# Mutating a minibinder against ADP-ribosylation/crystallin J1

Target, ADP-ribosylation/crystallin J1 from Paenibacillaceae (possibly a single domain): MKTLFRPVGLIEMKLILDLELNGFPPRLPEQPIFYPVLNQAYADQIALEWNTKDKVFGSVGFVTEFNVASPFIDKYEEQIVGSRNHNELWIPAEDLEELNNNIEGQIKIVNVFYGSNYKGLTPELTIFEDKNPKEQFIIWKEILDYNSMDFYCEIKDNWKYIYMNFAFWKKTEFIEFGITDATKSEVLSTMKEYWNDHFPQTKLFEGNSEKN

Starting binder, 75 residues: MTKEEIASQILFLFRVLLRMAKQSGFDKEEFKEFLENAEKLVKEFKEKIGDDEEDKEKLKQFEKIAKKFKKILEN

A model of the two together, with the target as the first chain:
């Protein structure tokens, strides 16, 4: 089993979630090579320095981690790109379906970097319609305030958007909306508790240690 | 019913409608019945709310979503 990483943008992350965290979406015709990397620090650098600055990636870099069966993955040689910590594999696009079949467990987020222009995605045909990530959190708080059973049920139907935004909410201040840090922490703690009940096998990424 | 109970039932019906809309060949008569019930509850919610800005925003959201489900029914 080999552990690999891949920095992805907003749309690719959504497509991974649509595949239930079990695989990567097909490559575009102009992208003949799939580029997983061998260490997280390299993936973090790509996500931070490139994905956050480019609206094509949705101004966000999700760092994914996944494990691949050794019999499949050992046929690809490591490529050093630049310095010695920049090791990657070059997997032809036509091999991607077989790669997905050899992923062991779920793909998971191990880091995320939100650019200043991050606008996120909205769940269509839900109470969150046309709401940005900050506004989505305010609605989550309002649902919890009046009915914890509705809050519990909405998590199951909107889990993909929670998965993408949980770390964003943890690092974002909502005081301008009348939401104190204590209230924010209570809402997120309850969301995590109910998430773990719905999805015991899938951990939310909460972000790195906050300064405060 | 209280406004909170009405809102809870609207959210429940929207979840049912969304799940039906994702199914190929969903039952249009059943969809219409659930949508009509949701529209009735949205009107009742409107009658129960006062001047609270959060309630007014919630009402606008309910009306928007019900309208989009109606467009799905009409194809």

The site on the target comprised a loop, E124 to K131, and a helical surface carrying I139, E142, I143, Y146, D150, C153, E154 and D157. It mixed hydrophobic side chains with many acidic ones, and the binder met it with helices 1 and 3.

All structures and outcomes here were computed, not measured. Each mutant was compared with the parent sequence, meaning the best design up to that point. Mutations always refer to binder residues.

## 1. F69W

F69W yielded a binder predicted to be about equivalent to the parent sequence. On helix 3, the indole lay against target L125 as the phenyl ring had. Binder L18 lost that leucine, while binder D55 gained a hydrogen bond to target Y146. The larger ring brought no net benefit and was not kept.

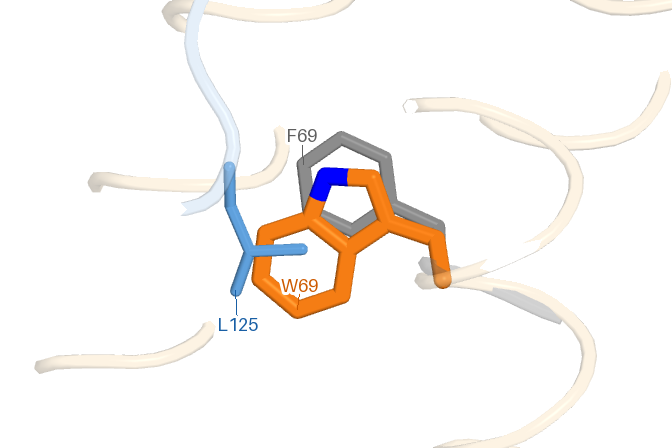
F69W beside target L125, with the old side chain gray, the new one orange and target residues blue. Here and below, any dashes link polar atoms that lie close in one sampled model; the text counts only contacts that most of the models share.

## 2. A7V

A7V was a predicted improvement on the parent sequence. Both residues touched target Y146 from helix 1, but valine's extra methyl groups probably covered the aromatic ring more fully. The mutation was carried forward.

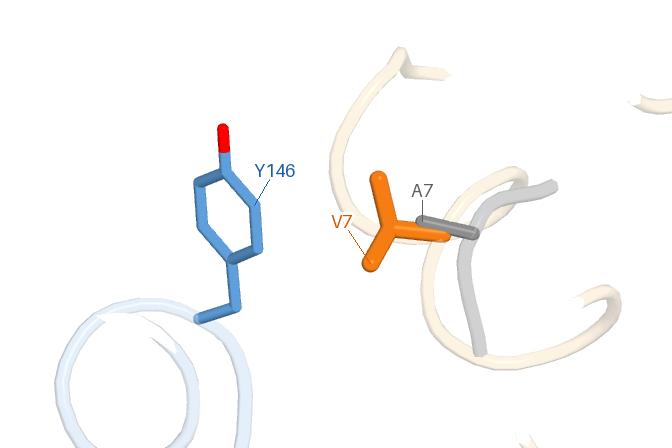
A7V beside target Y146.

## 3. E54R

E54R gave a binder modelled to grip the target far more firmly. On helix 3, the glutamate had sat close to the like charge of target E142, whereas arginine formed a salt bridge with it. Replacing repulsion with attraction was a plausible contribution, though one comparison could not establish charge as the cause. This mutant became the parent sequence.

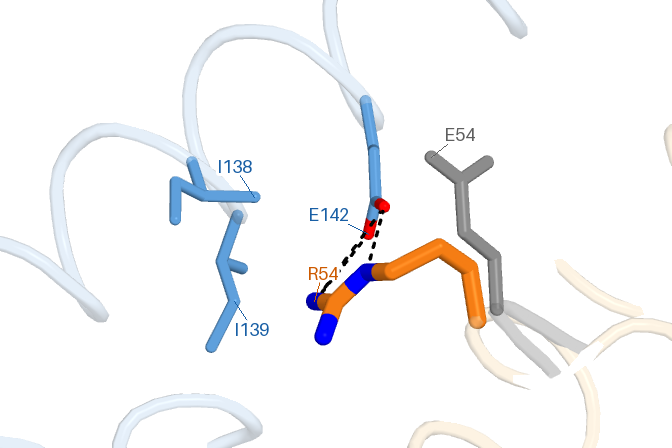
E54R with target I138, I139 and E142.

## 4. K58M/F62M/F69Y

K58M/F62M/F69Y made for a better binder in the prediction. Position 58 gave up a salt bridge to target E142, kept its contact with Y146 and reached I127, a hydrophobic pair suited to methionine. M62 only grazed I127, where phenylalanine had rested against it. Y69 stayed on target L125 and added a hydrogen bond to its backbone. No single mutation could be credited from this mutant, and all three were carried forward.

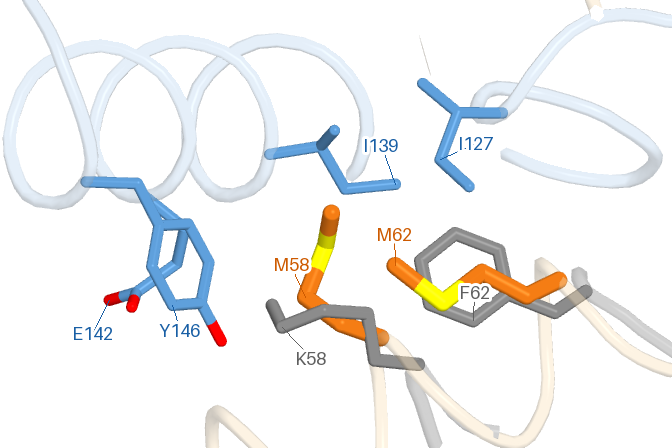
K58M and F62M with target I127, I139, E142 and Y146.

## 5. R15K

Given R15K, the model expected essentially unaltered binding. Lysine on helix 1 reproduced arginine's salt bridges to target E154 and D157, suggesting that either positive side chain suited this acidic patch. R15 was retained.

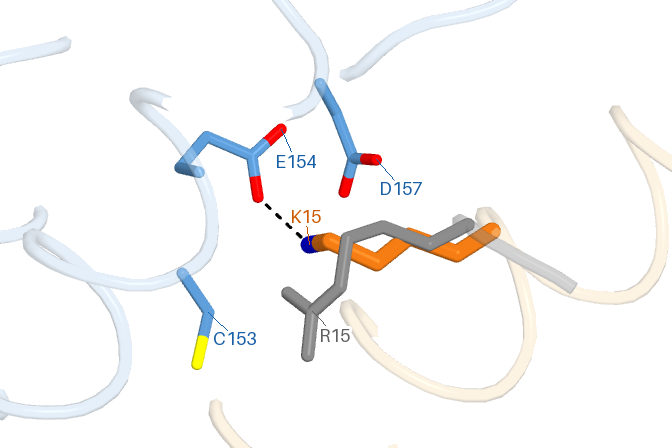
R15K with target C153, E154 and D157.

## 6. E4V

E4V yielded a binder with about the same predicted affinity as the parent sequence. Near the start of helix 1, the contact shifted from target Y146 to N147, and binder R15 lost its salt bridge to D157. These changes had little net effect, and E4 stayed.

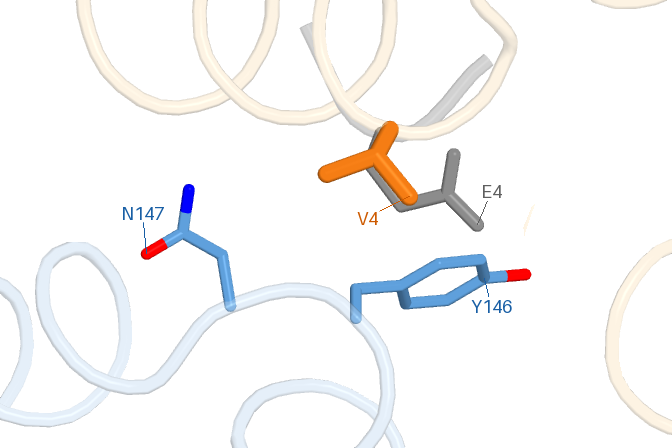
E4V with target Y146 and N147.

## 7. F14I

For F14I, the prediction was no real change from the parent sequence. Phenylalanine on helix 1 had only brushed target I127, and isoleucine was similarly marginal against L125, T126 and I127. Binder L11 gained contact with target I143, but the mutant offered no advantage and was set aside.

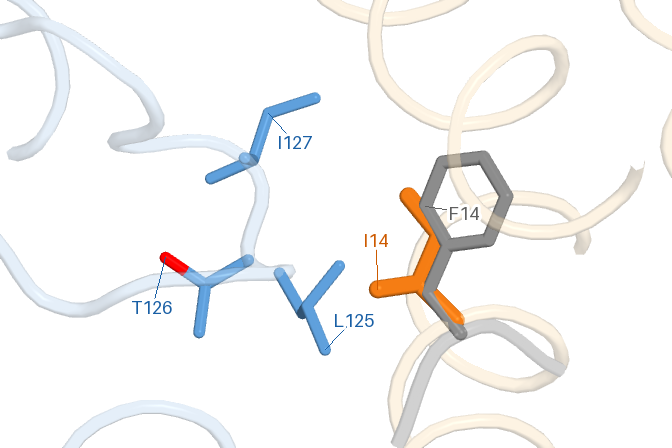
F14I with target L125, T126 and I127.

## 8. R19V

R19V produced a binder expected to hold the target about as firmly as before. Valine on helix 1 could not replace arginine's salt bridge to target D157 and found no stable partner. That bridge appeared dispensable, perhaps because binder R15 also paired with D157. The parent sequence was unchanged.

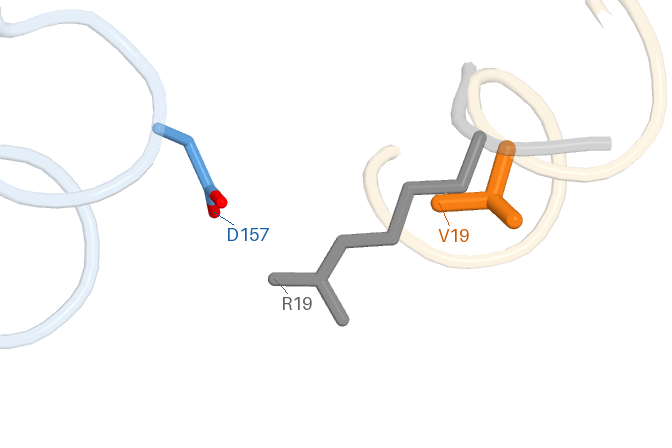
R19V near target D157.

## 9. E4H/D55L/I72M

E4H/D55L/I72M made for a worse binder in the model. H4 and L55 barely reached target Y146, which E4 had lain against and D55 had hydrogen-bonded. M72 lost isoleucine's contact with target L125. Elsewhere, binder R19 lost its salt bridge, while S8 and L11 gained contacts. Looser coverage of Y146 and L125 may have explained the decline, but the mutations were not separated. None was kept.

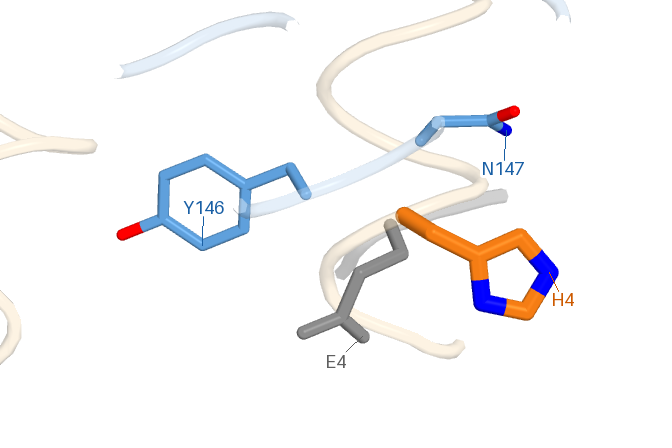
E4H with target Y146 and N147.

## 10. V42I

With V42I, predicted binding was about the same. Neither side chain on helix 2 made lasting contact with the target, so the extra carbon had no evident role at the interface. The salt bridge from binder R15 to target D157 disappeared without apparent cost. V42 stayed.

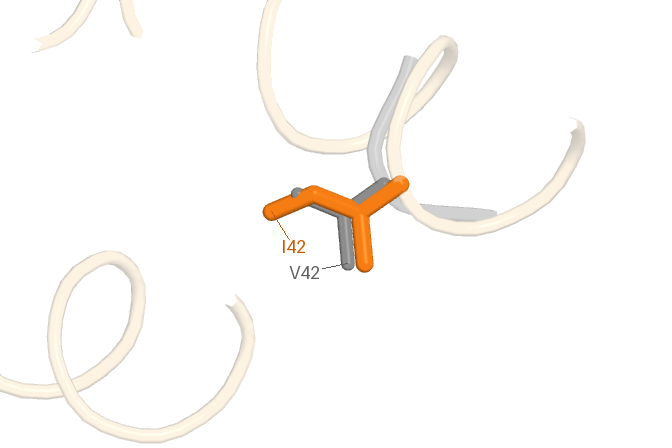
V42I, with no target residue close enough to be drawn.

## 11. E4A/L18S/R54M

E4A/L18S/R54M yielded a binder computed to be roughly equivalent to the parent sequence. A4 scarcely touched target Y146, and S18 traded leucine's side-chain contact with L125 for a hydrogen bond to its backbone. M54 lay against target E142, as R54 did in the parent sequence, where its salt bridge was no longer seen. A positive charge at 54 thus seemed unnecessary, although the other mutations could have masked a loss. None was adopted.

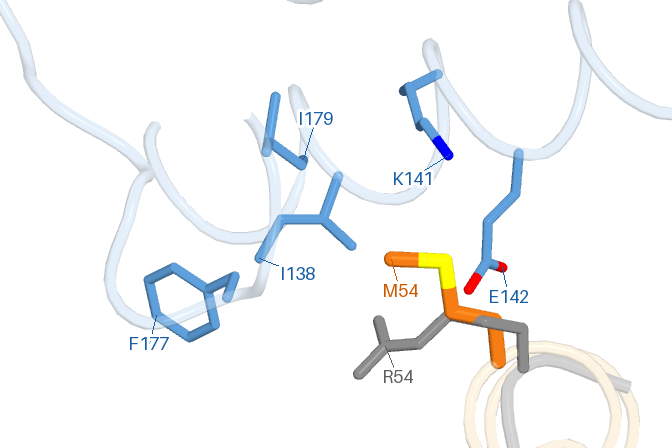
R54M with target I138, K141, E142, F177 and I179.

## 12. Y69F

Y69F brought no appreciable predicted change. Phenylalanine kept the contact with target L125 but lacked the hydroxyl that bonded to its backbone. That bond therefore seemed to add little, which pointed to the methionines at 58 and 62, singly or together, as the likelier source of the gain in mutant 4. Y69 was retained.

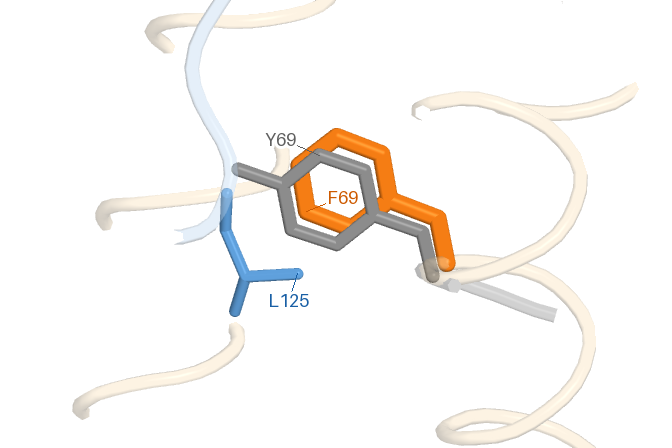
Y69F beside target L125.

## 13. L11S

L11S gave a binder predicted to grip the target far less firmly. On helix 1, leucine had touched target I127 and D150, spanning the loop and the helical surface. With serine, the model could not place the binder reliably, so no new contacts could be read. A small polar side chain probably left a central hydrophobic space unfilled. L11 was kept.

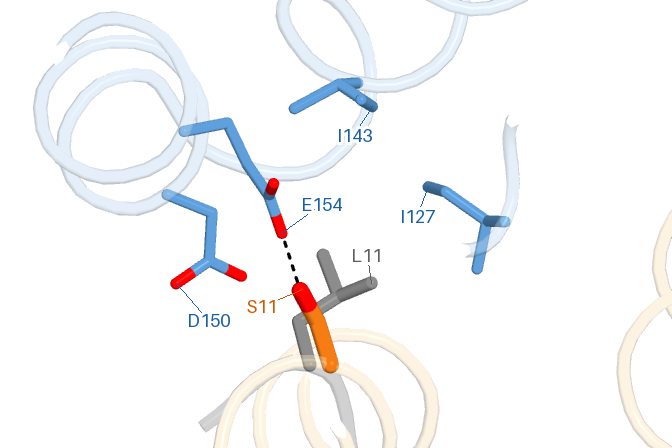
L11S with target I127, I143, D150 and E154.

## 14. E4K/F34Y/E57Q

E4K/F34Y/E57Q left the binder essentially unchanged in predicted strength. K4 still lay against target Y146, and position 34 on helix 2 remained without a steady partner. Q57 lost the salt bridge to target K131, while binder R15 switched a bridge from D157 to D150. The charge pairs seemed able to rearrange at little net cost. The parent sequence stood.

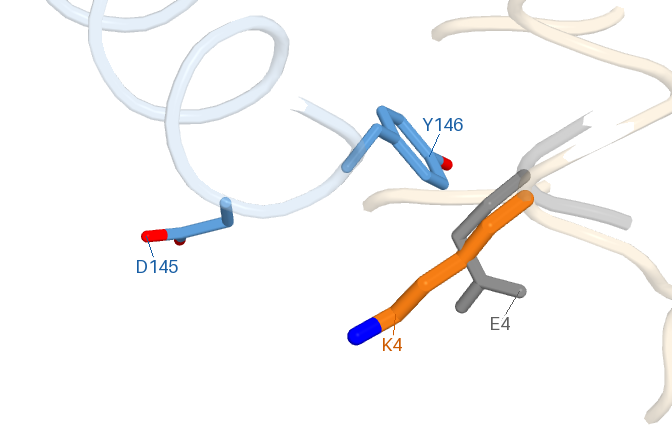
E4K with target D145 and Y146.

## 15. R54E

Given R54E, the model expected binding to stay about the same. The restored glutamate sat near the like charges of target E142 and D145, but also formed a salt bridge with K141. Binder R15 again moved from D157 to D150. The new bridge may have offset the repulsion, and the surroundings had changed since mutant 3, notably at position 58. Still, the contacts did not fully explain why that large gain was not reversed. R54 stayed.

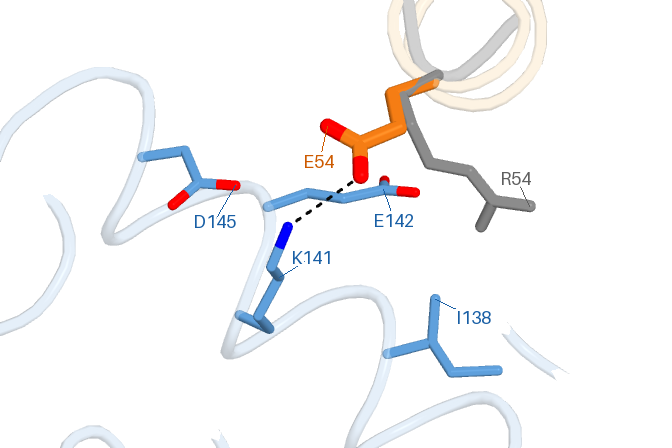
R54E with target I138, K141, E142 and D145.

## What the predictions favored

The best design was mutant 4, carrying A7V/E54R/K58M/F62M/F69Y. It was predicted to bind far better than the starting binder, with a confidently modelled interface.

Final binder: MTKEEIVSQILFLFRVLLRMAKQSGFDKEEFKEFLENAEKLVKEFKEKIGDDERDKEMLKQMEKIAKKYKKILEN

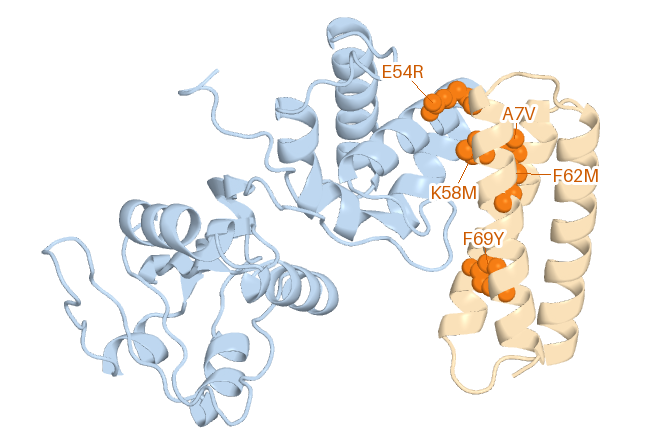
The final complex, with the target pale blue, the binder pale orange and side chains that differ from the start as orange spheres.

The predictions favored hydrophobic coverage of target L125, I127 and Y146. Binder L11 against I127 was the clearest requirement, and valine suited position 7 better than alanine against Y146. M58 spanned I127 and Y146, though its benefit was never separated from that of M62. Around L125 lay binder L18, I65, I72 and an aromatic residue at 69, where extra bulk or a hydroxyl added little.

Among polar positions, either arginine or lysine at 15 suited the target's acidic patch. Arginine at 54 gave a large predicted gain when introduced, but its charge was not essential in the later background. Binder Q61 hydrogen-bonded to the target loop's backbone, and K64 and K68 paired with D130 and E129, although these positions were never varied. Changes at 4, 14, 19 and on helix 2 offered no gain. The predictions argued most strongly against a small polar residue at 11, and also against weakening the contacts with Y146 and L125 together, as E4H/D55L/I72M did.